Designing a minibinder for a ChrR cupin-like protein

A glutamate sits among phenylalanines and histidines on the strands of this target, a bacterial ChrR cupin-like domain-containing protein. All structures here are predictions, and the outcomes are computed from their interfaces, not measured.

Target sequence: MESSWKSFRVDPVSAPWEPARYNVVVEDGREYGRWRRVLRRHSHGLTVISRYKAPPGKAWKIVGKAPELGEEVFIMEGAYYNGSGRVIAGPGTFMFNAPGAVHGGICRDLTLFIHCCSGEPDELLSVDLVDFETKEDPPASGVQIAIAGK

Starting binder: MDYSNFTLEEFARLMAERFLAYMDAVLNGEDFSDEEIERIYEEYYEVREAFREFYERNFGPGGYVYFSD

The two are predicted to dock like this:
């Protein structure tokens, strides 16, 4: 794939938000769901910013399957929560999802920087909008690297 | 590069540091040429592929890694 050596890039501030496949709720003229902004594409991967937004009192409960060559996720804003309402990964967390890894989380207002090696995003196995109460706030930003499967 | 003596945490830390450099270059793109971004990406990609192979060899496919405090 040397012919695709030169990737394209867009200004991350001006890049358009593209609606994801689930914009499920409009309240008071506001849309909630998922959007993404494609920042780079080349033979080794796709780089995007993804943003989730849930209505007040609700959250997105998401189960996904990592793409064929895996993906890396960095939490820029917000957090993933467990079912008890506690933070399991906050801002500054770096995650690597191995190829085919089934992973999930609960999120409200979440912004992610994502790299997918295959150029394909993860496969969404389920997406539910649920009533949800947090039991803690996300920590302040910082770099965290988590090791799953302990 | 020789990763033979890396622990899982050391390996994951290096990969994350290279990823953060890539993220910075992409998000602050006016400070970086396309060639600089590609070099930073290639440095990250090398470690990323080594880490993926290490992880799959030691823990099998189908998981994720994140660093806890």
């Amino acid at each position: 794939m040397e012919s695709s050596w030169k990737s394209f890039r867009v200004d991350p501030v001006s890049a358009p938000w593209e609606p994801a496949r689930y914009n499920v709720v409009v309240e008071d003229g506001r849309e909630y769901g998922r959007w993404r902004r494609v920042l780079r594409r080349h033979s080794h991967g796709l780089t995007v910013i993804s943003r989730y937004k849930a209505p007040p009192g609700k959250a997105w409960k998401i189960v996904g399957k990592a793409p064929e060559l895996g993906e890396e996720v960095f939490i820029m804003e917000g957090a993933y929560y467990n079912g008890s309402g506690r933070v399991i990964a906050g801002p500054g967390t770096f995650m690597f999802n191995a190829p085919g890894a089934v992973h999930g989380g609960i999120c409200r207002d979440l912004t992610l920087f994502i790299h997918c090696c295959s150029g394909e995003p993860d496969e969404l196995l389920s997406v539910d909008l649920v009533d949800f109460e947090t039991k803690e706030d996300p920590p302040a930003s910082g770099v965290q690297i988590a090791i799953a499967g302990k | 590069m020789d990763y033979s003596n890396f622990t899982l945490e050391e390996f994951a830390r290096l990969m994350a540091e290279r990823f953060l450099a890539y993220m910075d270059a992409v998000l602050n793109g006016e400070d970086f040429s396309d060639e600089e971004i590609e070099r930073i990406y290639e440095e990250y990609y090398e470690v990323r592929e080594a880490f993926r192979e290490f992880y799959e060899r030691n823990f099998g496919p189908g998981g994720y890694v994140y660093f806890s405090d």

The binder has two helices and a short terminal strand. Each trial makes substitutions in the reference, the best design so far, and is compared with it.

1. What does Y45L/Y64R do in the second helix and the following loop? The ranking barely changes, and the reference stays. Leu45 keeps the contact with target His44 but misses Cys117, while Arg64 lies against target Asn97 and His103 as tyrosine did. Neither aromatic ring seems essential.

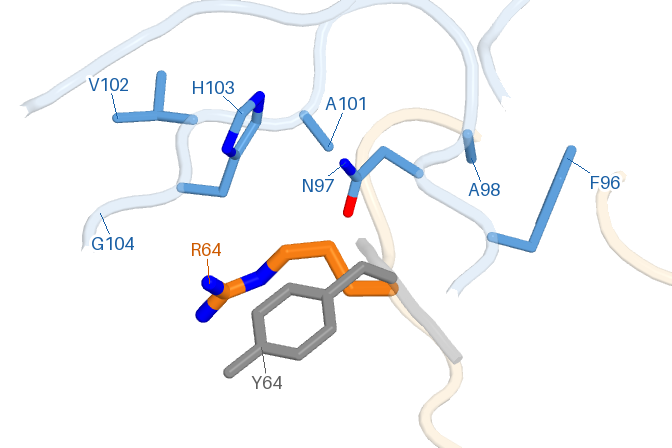
Y64R near target Asn97 and His103, with the old side chain gray, the new one orange and target residues blue. Throughout, dashed lines are the polar contacts of just the one model drawn; the text follows the consensus of the predictions, so the two can differ.

2. How does F19H/E56Q, with a substitution in each helix, compare? It ranks far lower, with no reliable placement on the target. Binder Phe19 had nestled among target Glu72, Phe74, Phe94, Phe113 and His115, whereas Glu56 only grazed target Pro99. A smaller, polar ring in that largely aromatic pocket is the likelier cause, though neither substitution is tested alone.

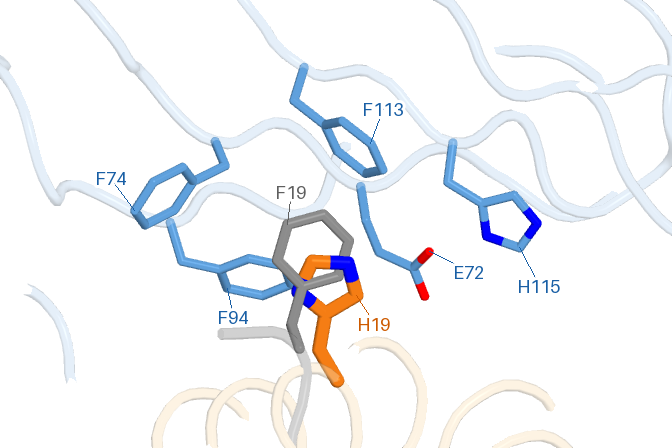
F19H among target Glu72, Phe74, Phe94, Phe113 and His115.

3. What follows from F19W/G62F, in the first helix and the loop before the strand? Predicted affinity falls sharply. Trp19 touches the same target residues as phenylalanine, and Phe62 rests on target Phe96 and Ala98, which glycine hardly approached. However, the binder shifts, and its Met15 and Ala16 leave target Phe96 and Phe94, respectively. Either added bulk could be responsible.

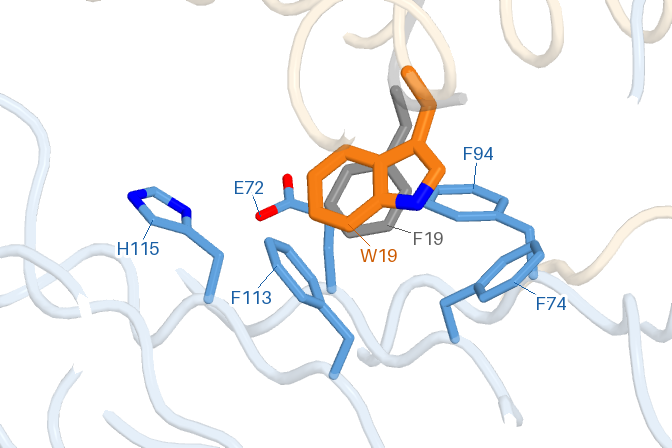
F19W among target Glu72, Phe74, Phe94, Phe113 and His115.

4. Where does Y41W/F67L, in the second helix and the strand, rank? It ranks higher and becomes the reference. Trp41 keeps tyrosine's packing on target His42, His44 and His115 and reaches Cys117, hydrogen bonding to His44 but no longer to His115. Leu67 trades target Ile145 and Ala146 for Phe94 and Ile147, and pairs its backbone with Phe94. Broader packing and added strand pairing may both contribute.

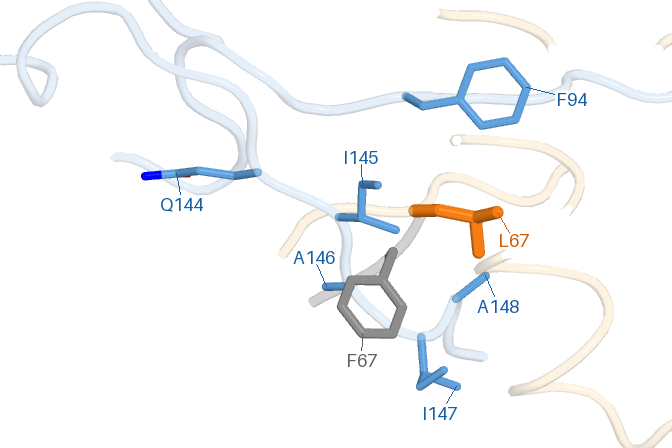
F67L beside target Phe94, Ile145, Ala146 and Ile147.

5. What is the effect of R48H in the second helix? Computed binding goes down steeply. Arg48 formed a salt bridge with target Glu72 and a hydrogen bond to the Leu69 backbone. His48 keeps only the packing on target Phe96, and the binder moves. Shorter and mostly neutral, histidine probably cannot replace those polar links.

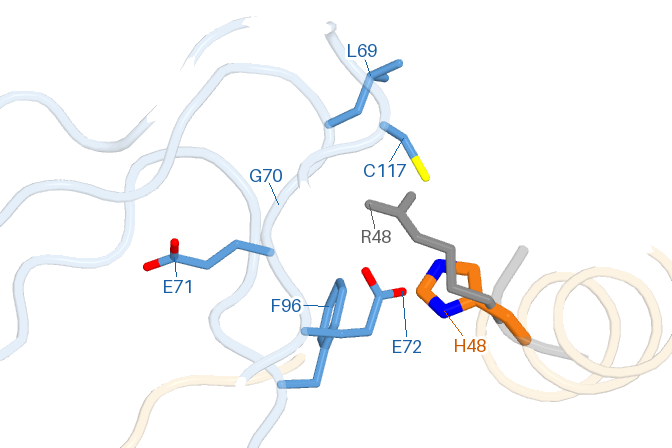
R48H near target Leu69, Glu72 and Phe96.

6. How does the first helix respond to F19Y/L27N? The variant ranks far lower, and its position on the target is uncertain. Tyrosine adds a hydroxyl to the ring that occupied the aromatic pocket, and asparagine replaces a leucine that lay on target Pro12 and Phe113. Either could put a polar group where nonpolar packing is preferred.

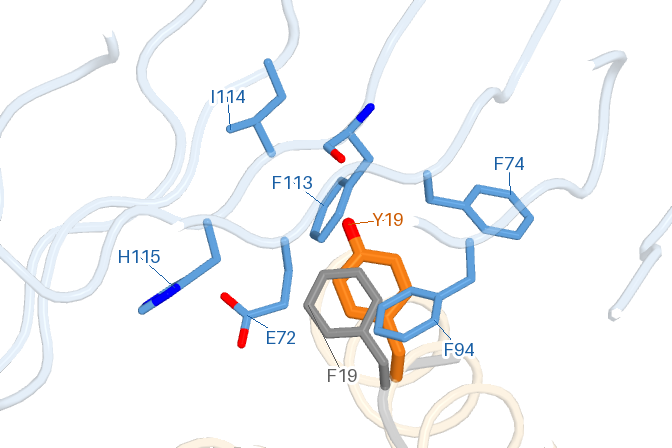
F19Y, laid onto the earlier design's pose, near target Glu72, Phe74, Phe94 and Phe113.

7. What happens with R48H/F59Y, both in the second helix? The pair is predicted to destabilize the complex. His48 again lacks arginine's links to target Glu72 and Leu69, and binder Glu38 loses its hydrogen bonds to target His42 and Ser43. Neither ring at binder position 59 makes lasting contact, so the contacts do not clearly explain why the loss is milder than with R48H alone.

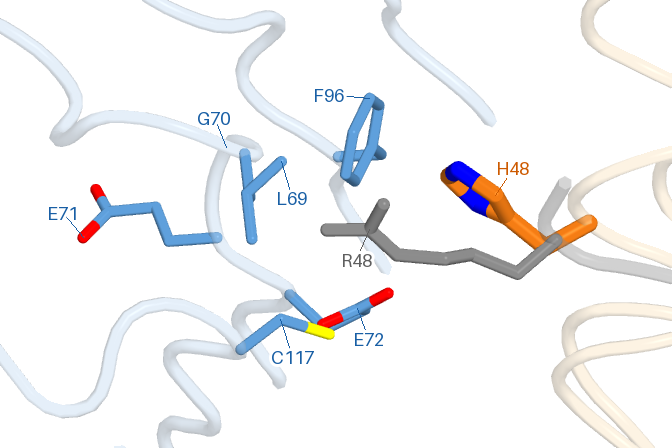
R48H beside target Leu69, Glu72 and Phe96.

8. How does M15L/R48K, spanning both helices, fare? Predicted affinity holds steady, leaving the reference in place. Lys48 preserves the salt bridge to target Glu72 and the hydrogen bond to the Leu69 backbone. Leu15 stays on target Phe94 and adds Glu72 and Phe96. Set beside the histidine trials, this suggests that binder position 48 needs reach and positive charge.

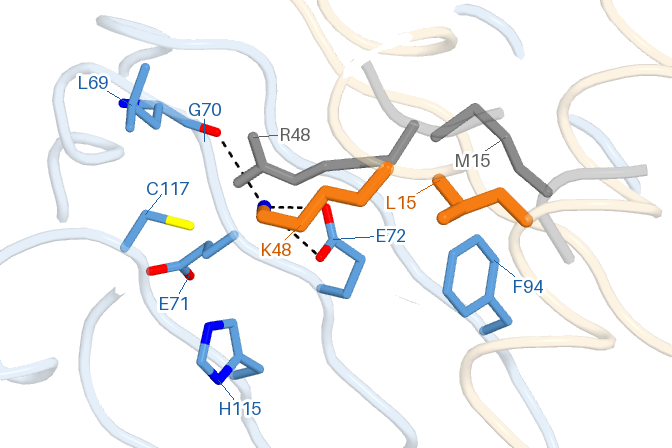
M15L/R48K near target Leu69, Glu72, Phe94 and Cys117.

9. What comes of A16R/G29P, in the first helix and the loop after it? Computed binding goes up, and this design becomes the reference. Arg16 lies on target Phe94, as alanine did, and also hydrogen bonds to the Gly92 backbone. Pro29 gives up glycine's backbone hydrogen bond to target Arg9 and has no regular partner. Arginine's reach may help, as may a stiffer loop, but their effects are not separated.

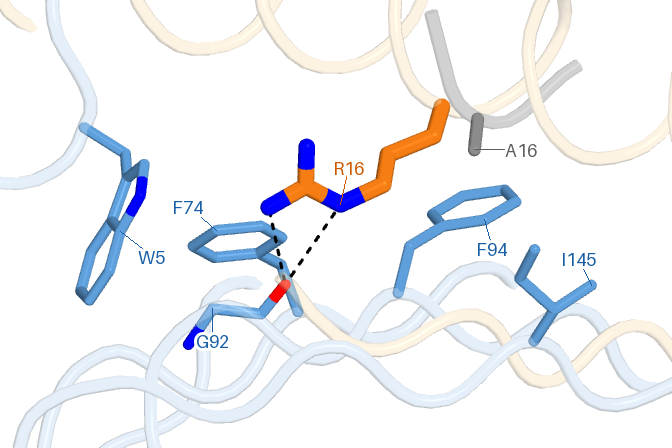
A16R beside target Gly92 and Phe94.

10. What does M15Q/V65M do in the first helix and the strand? It ranks lower. Gln15 retains methionine's contact with target Phe94 but not Phe96. Met65 leans on target Met95, and valine's backbone pairing with target Phe96 passes to binder Tyr64 as the binder shifts. A displaced strand or a more polar side chain beside the phenylalanines could account for the loss.

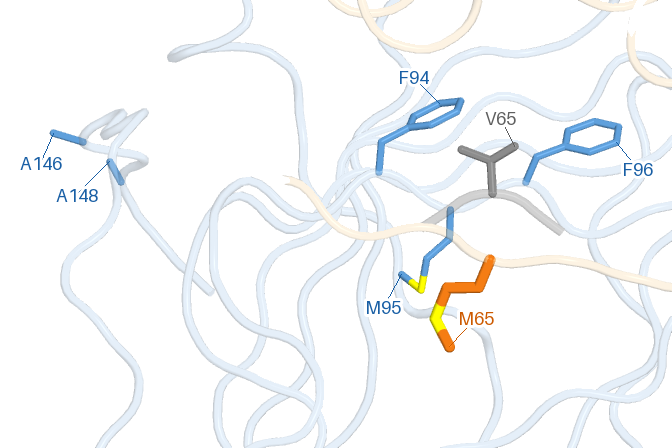
V65M near target Phe94, Met95 and Phe96.

11. How does M23P/Y66N, also in the first helix and the strand, turn out? Predicted affinity falls a long way. Met23 lay against target Phe8, Phe74 and Phe113, but proline reaches only Phe113. Asn66 merely brushes target Thr93, where tyrosine also covered Met95, Gln144 and Ala146. The binder repositions, plausibly because proline distorts the helix while both substitutions remove nonpolar surface.

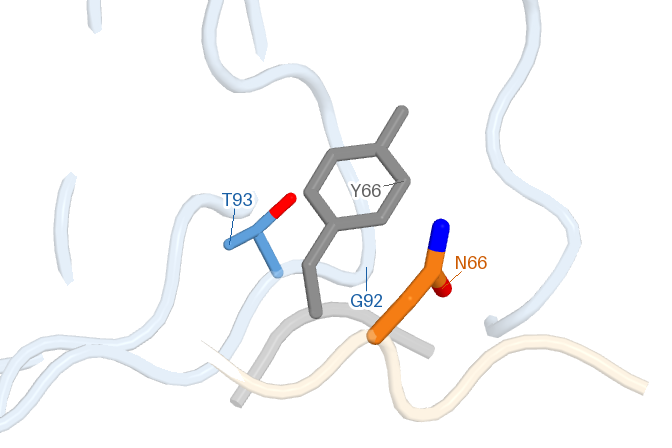
Y66N near target Gly92 and Thr93, with the old binder laid onto the new pose.

12. What results from F51P/Y64K, in the second helix and the following loop? Computed binding goes down. Pro51 loses phenylalanine's contact with target Phe96. Lys64 leaves target Ala148 for Asn97, Ala101 and the Val102 backbone, and the binder settles differently. Since arginine was tolerated at binder position 64, the helix-breaking proline is the stronger suspect.

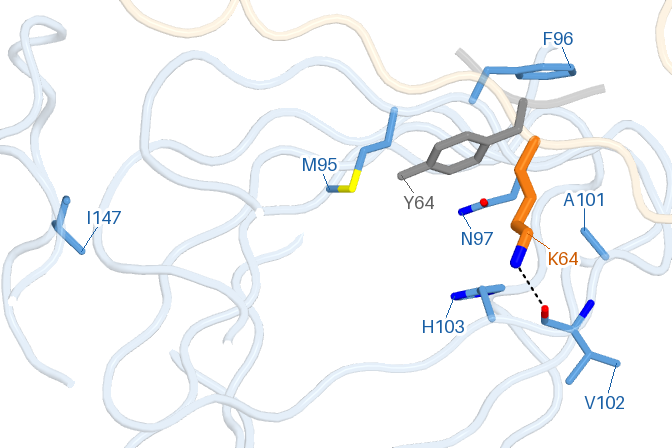
Y64K near target Asn97, Ala101 and Val102.

13. Where does M15T/Y55L, with a substitution in each helix, land? It ranks about level with the reference, which is retained. Thr15 touches target Phe94 but not Phe96. Leu55 replaces tyrosine's hydrogen bond to the target Ala148 backbone with packing on Phe96, perhaps making up the difference. Binder position 15 apparently accepts some polarity.

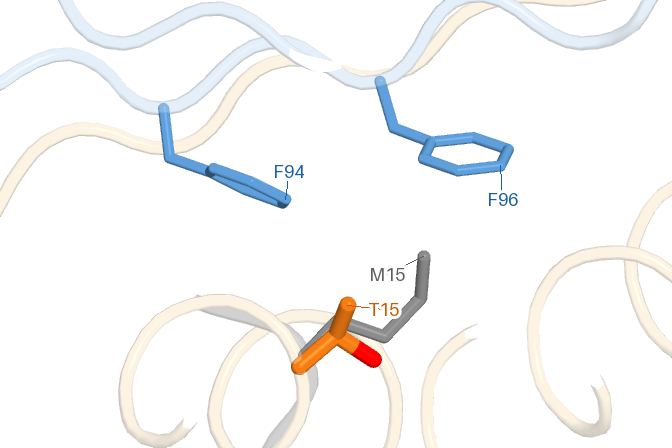
M15T beside target Phe94 and Phe96.

14. What is the result of Y44K in the second helix? It is predicted to destabilize the complex. Tyr44 hydrogen bonded to target Glu72 and rested on Phe94. Lys44 forms a salt bridge with Glu72 and a hydrogen bond to target His115, but leaves Phe94, while binder Arg48 loses its own bridge to Glu72. The new charge seems to displace an existing interaction at the cost of aromatic packing.

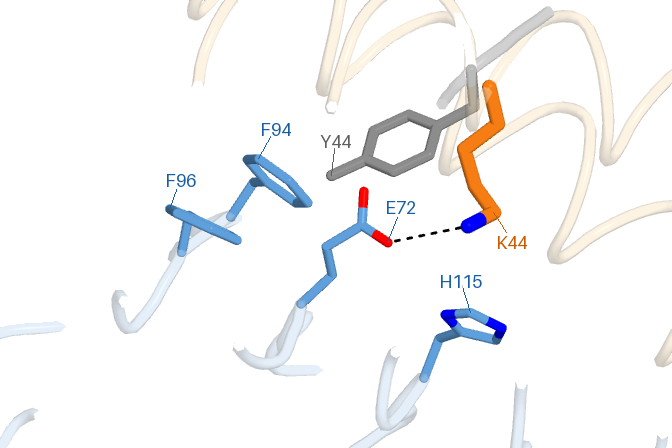
Y44K near target Glu72, Phe94 and His115.

15. What does Y66I do in the strand? Predicted affinity rises, making this the reference. Tyrosine's packing on target Thr93, Met95, Gln144 and Ala146 gives way to backbone hydrogen bonding between Ile66 and target Phe96. Isoleucine's branched side chain favors strand geometry, unlike asparagine's, and may let the strand pair in a better register.

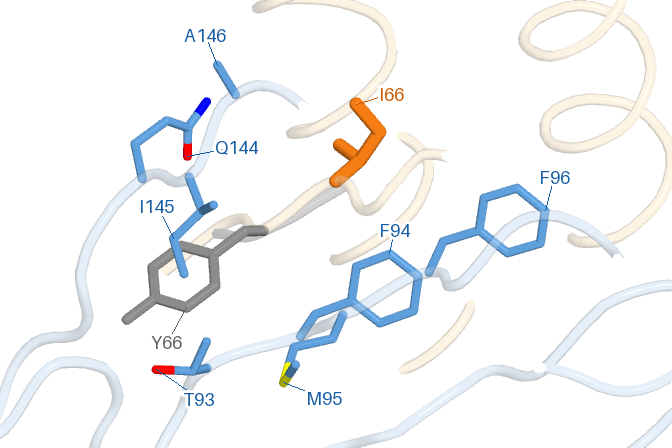
Y66I near target Thr93, Met95 and Phe96.

16. How does D34F/L67M, in the second helix and the strand, compare? Computed binding is essentially unchanged, so the reference stands. Phe34 exchanges aspartate's salt bridge with target Arg40 for packing on Ser7, Phe8 and Arg9. Met67 keeps leucine's contact with target Met95 but not Thr93. The gains and losses may roughly cancel.

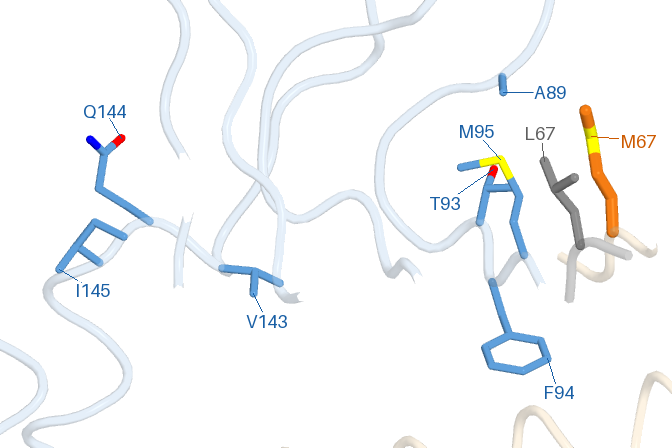
L67M near target Thr93 and Met95.

The best design comes from trial 15. It carries A16R/G29P/Y41W/Y66I/F67L and ranks far higher than the start, with a confidently predicted interface.

Final binder: MDYSNFTLEEFARLMRERFLAYMDAVLNPEDFSDEEIERIWEEYYEVREAFREFYERNFGPGGYVILSD

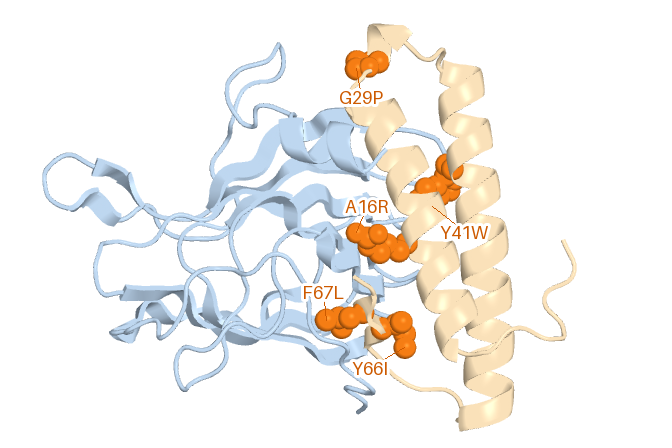
The final complex, with the target pale blue, the binder pale orange and side chains that differ from the start as orange spheres.

The predictions favor a nonpolar first-helix face against the target's phenylalanines. Binder Phe19 sits at its center, supported by Met23 and Leu27, and every variant replacing it ranks far lower, though always with another substitution present. Binder position 15 is more forgiving. Around target Glu72, the favored arrangement is tyrosine at binder position 44 and a long, positive arginine or lysine at 48.

The modelled gains come with tryptophan at binder position 41 against the target's histidines, arginine at 16 reaching the target Gly92 backbone, and a strand bearing Ile66 and Leu67 that pairs with target Phe94 and Phe96. Of these, only Ile66 earns credit alone. The predictions argue against resizing or adding polarity to the binder's ring at 19, placing histidine at 48 or lysine at 44, and introducing proline within either helix.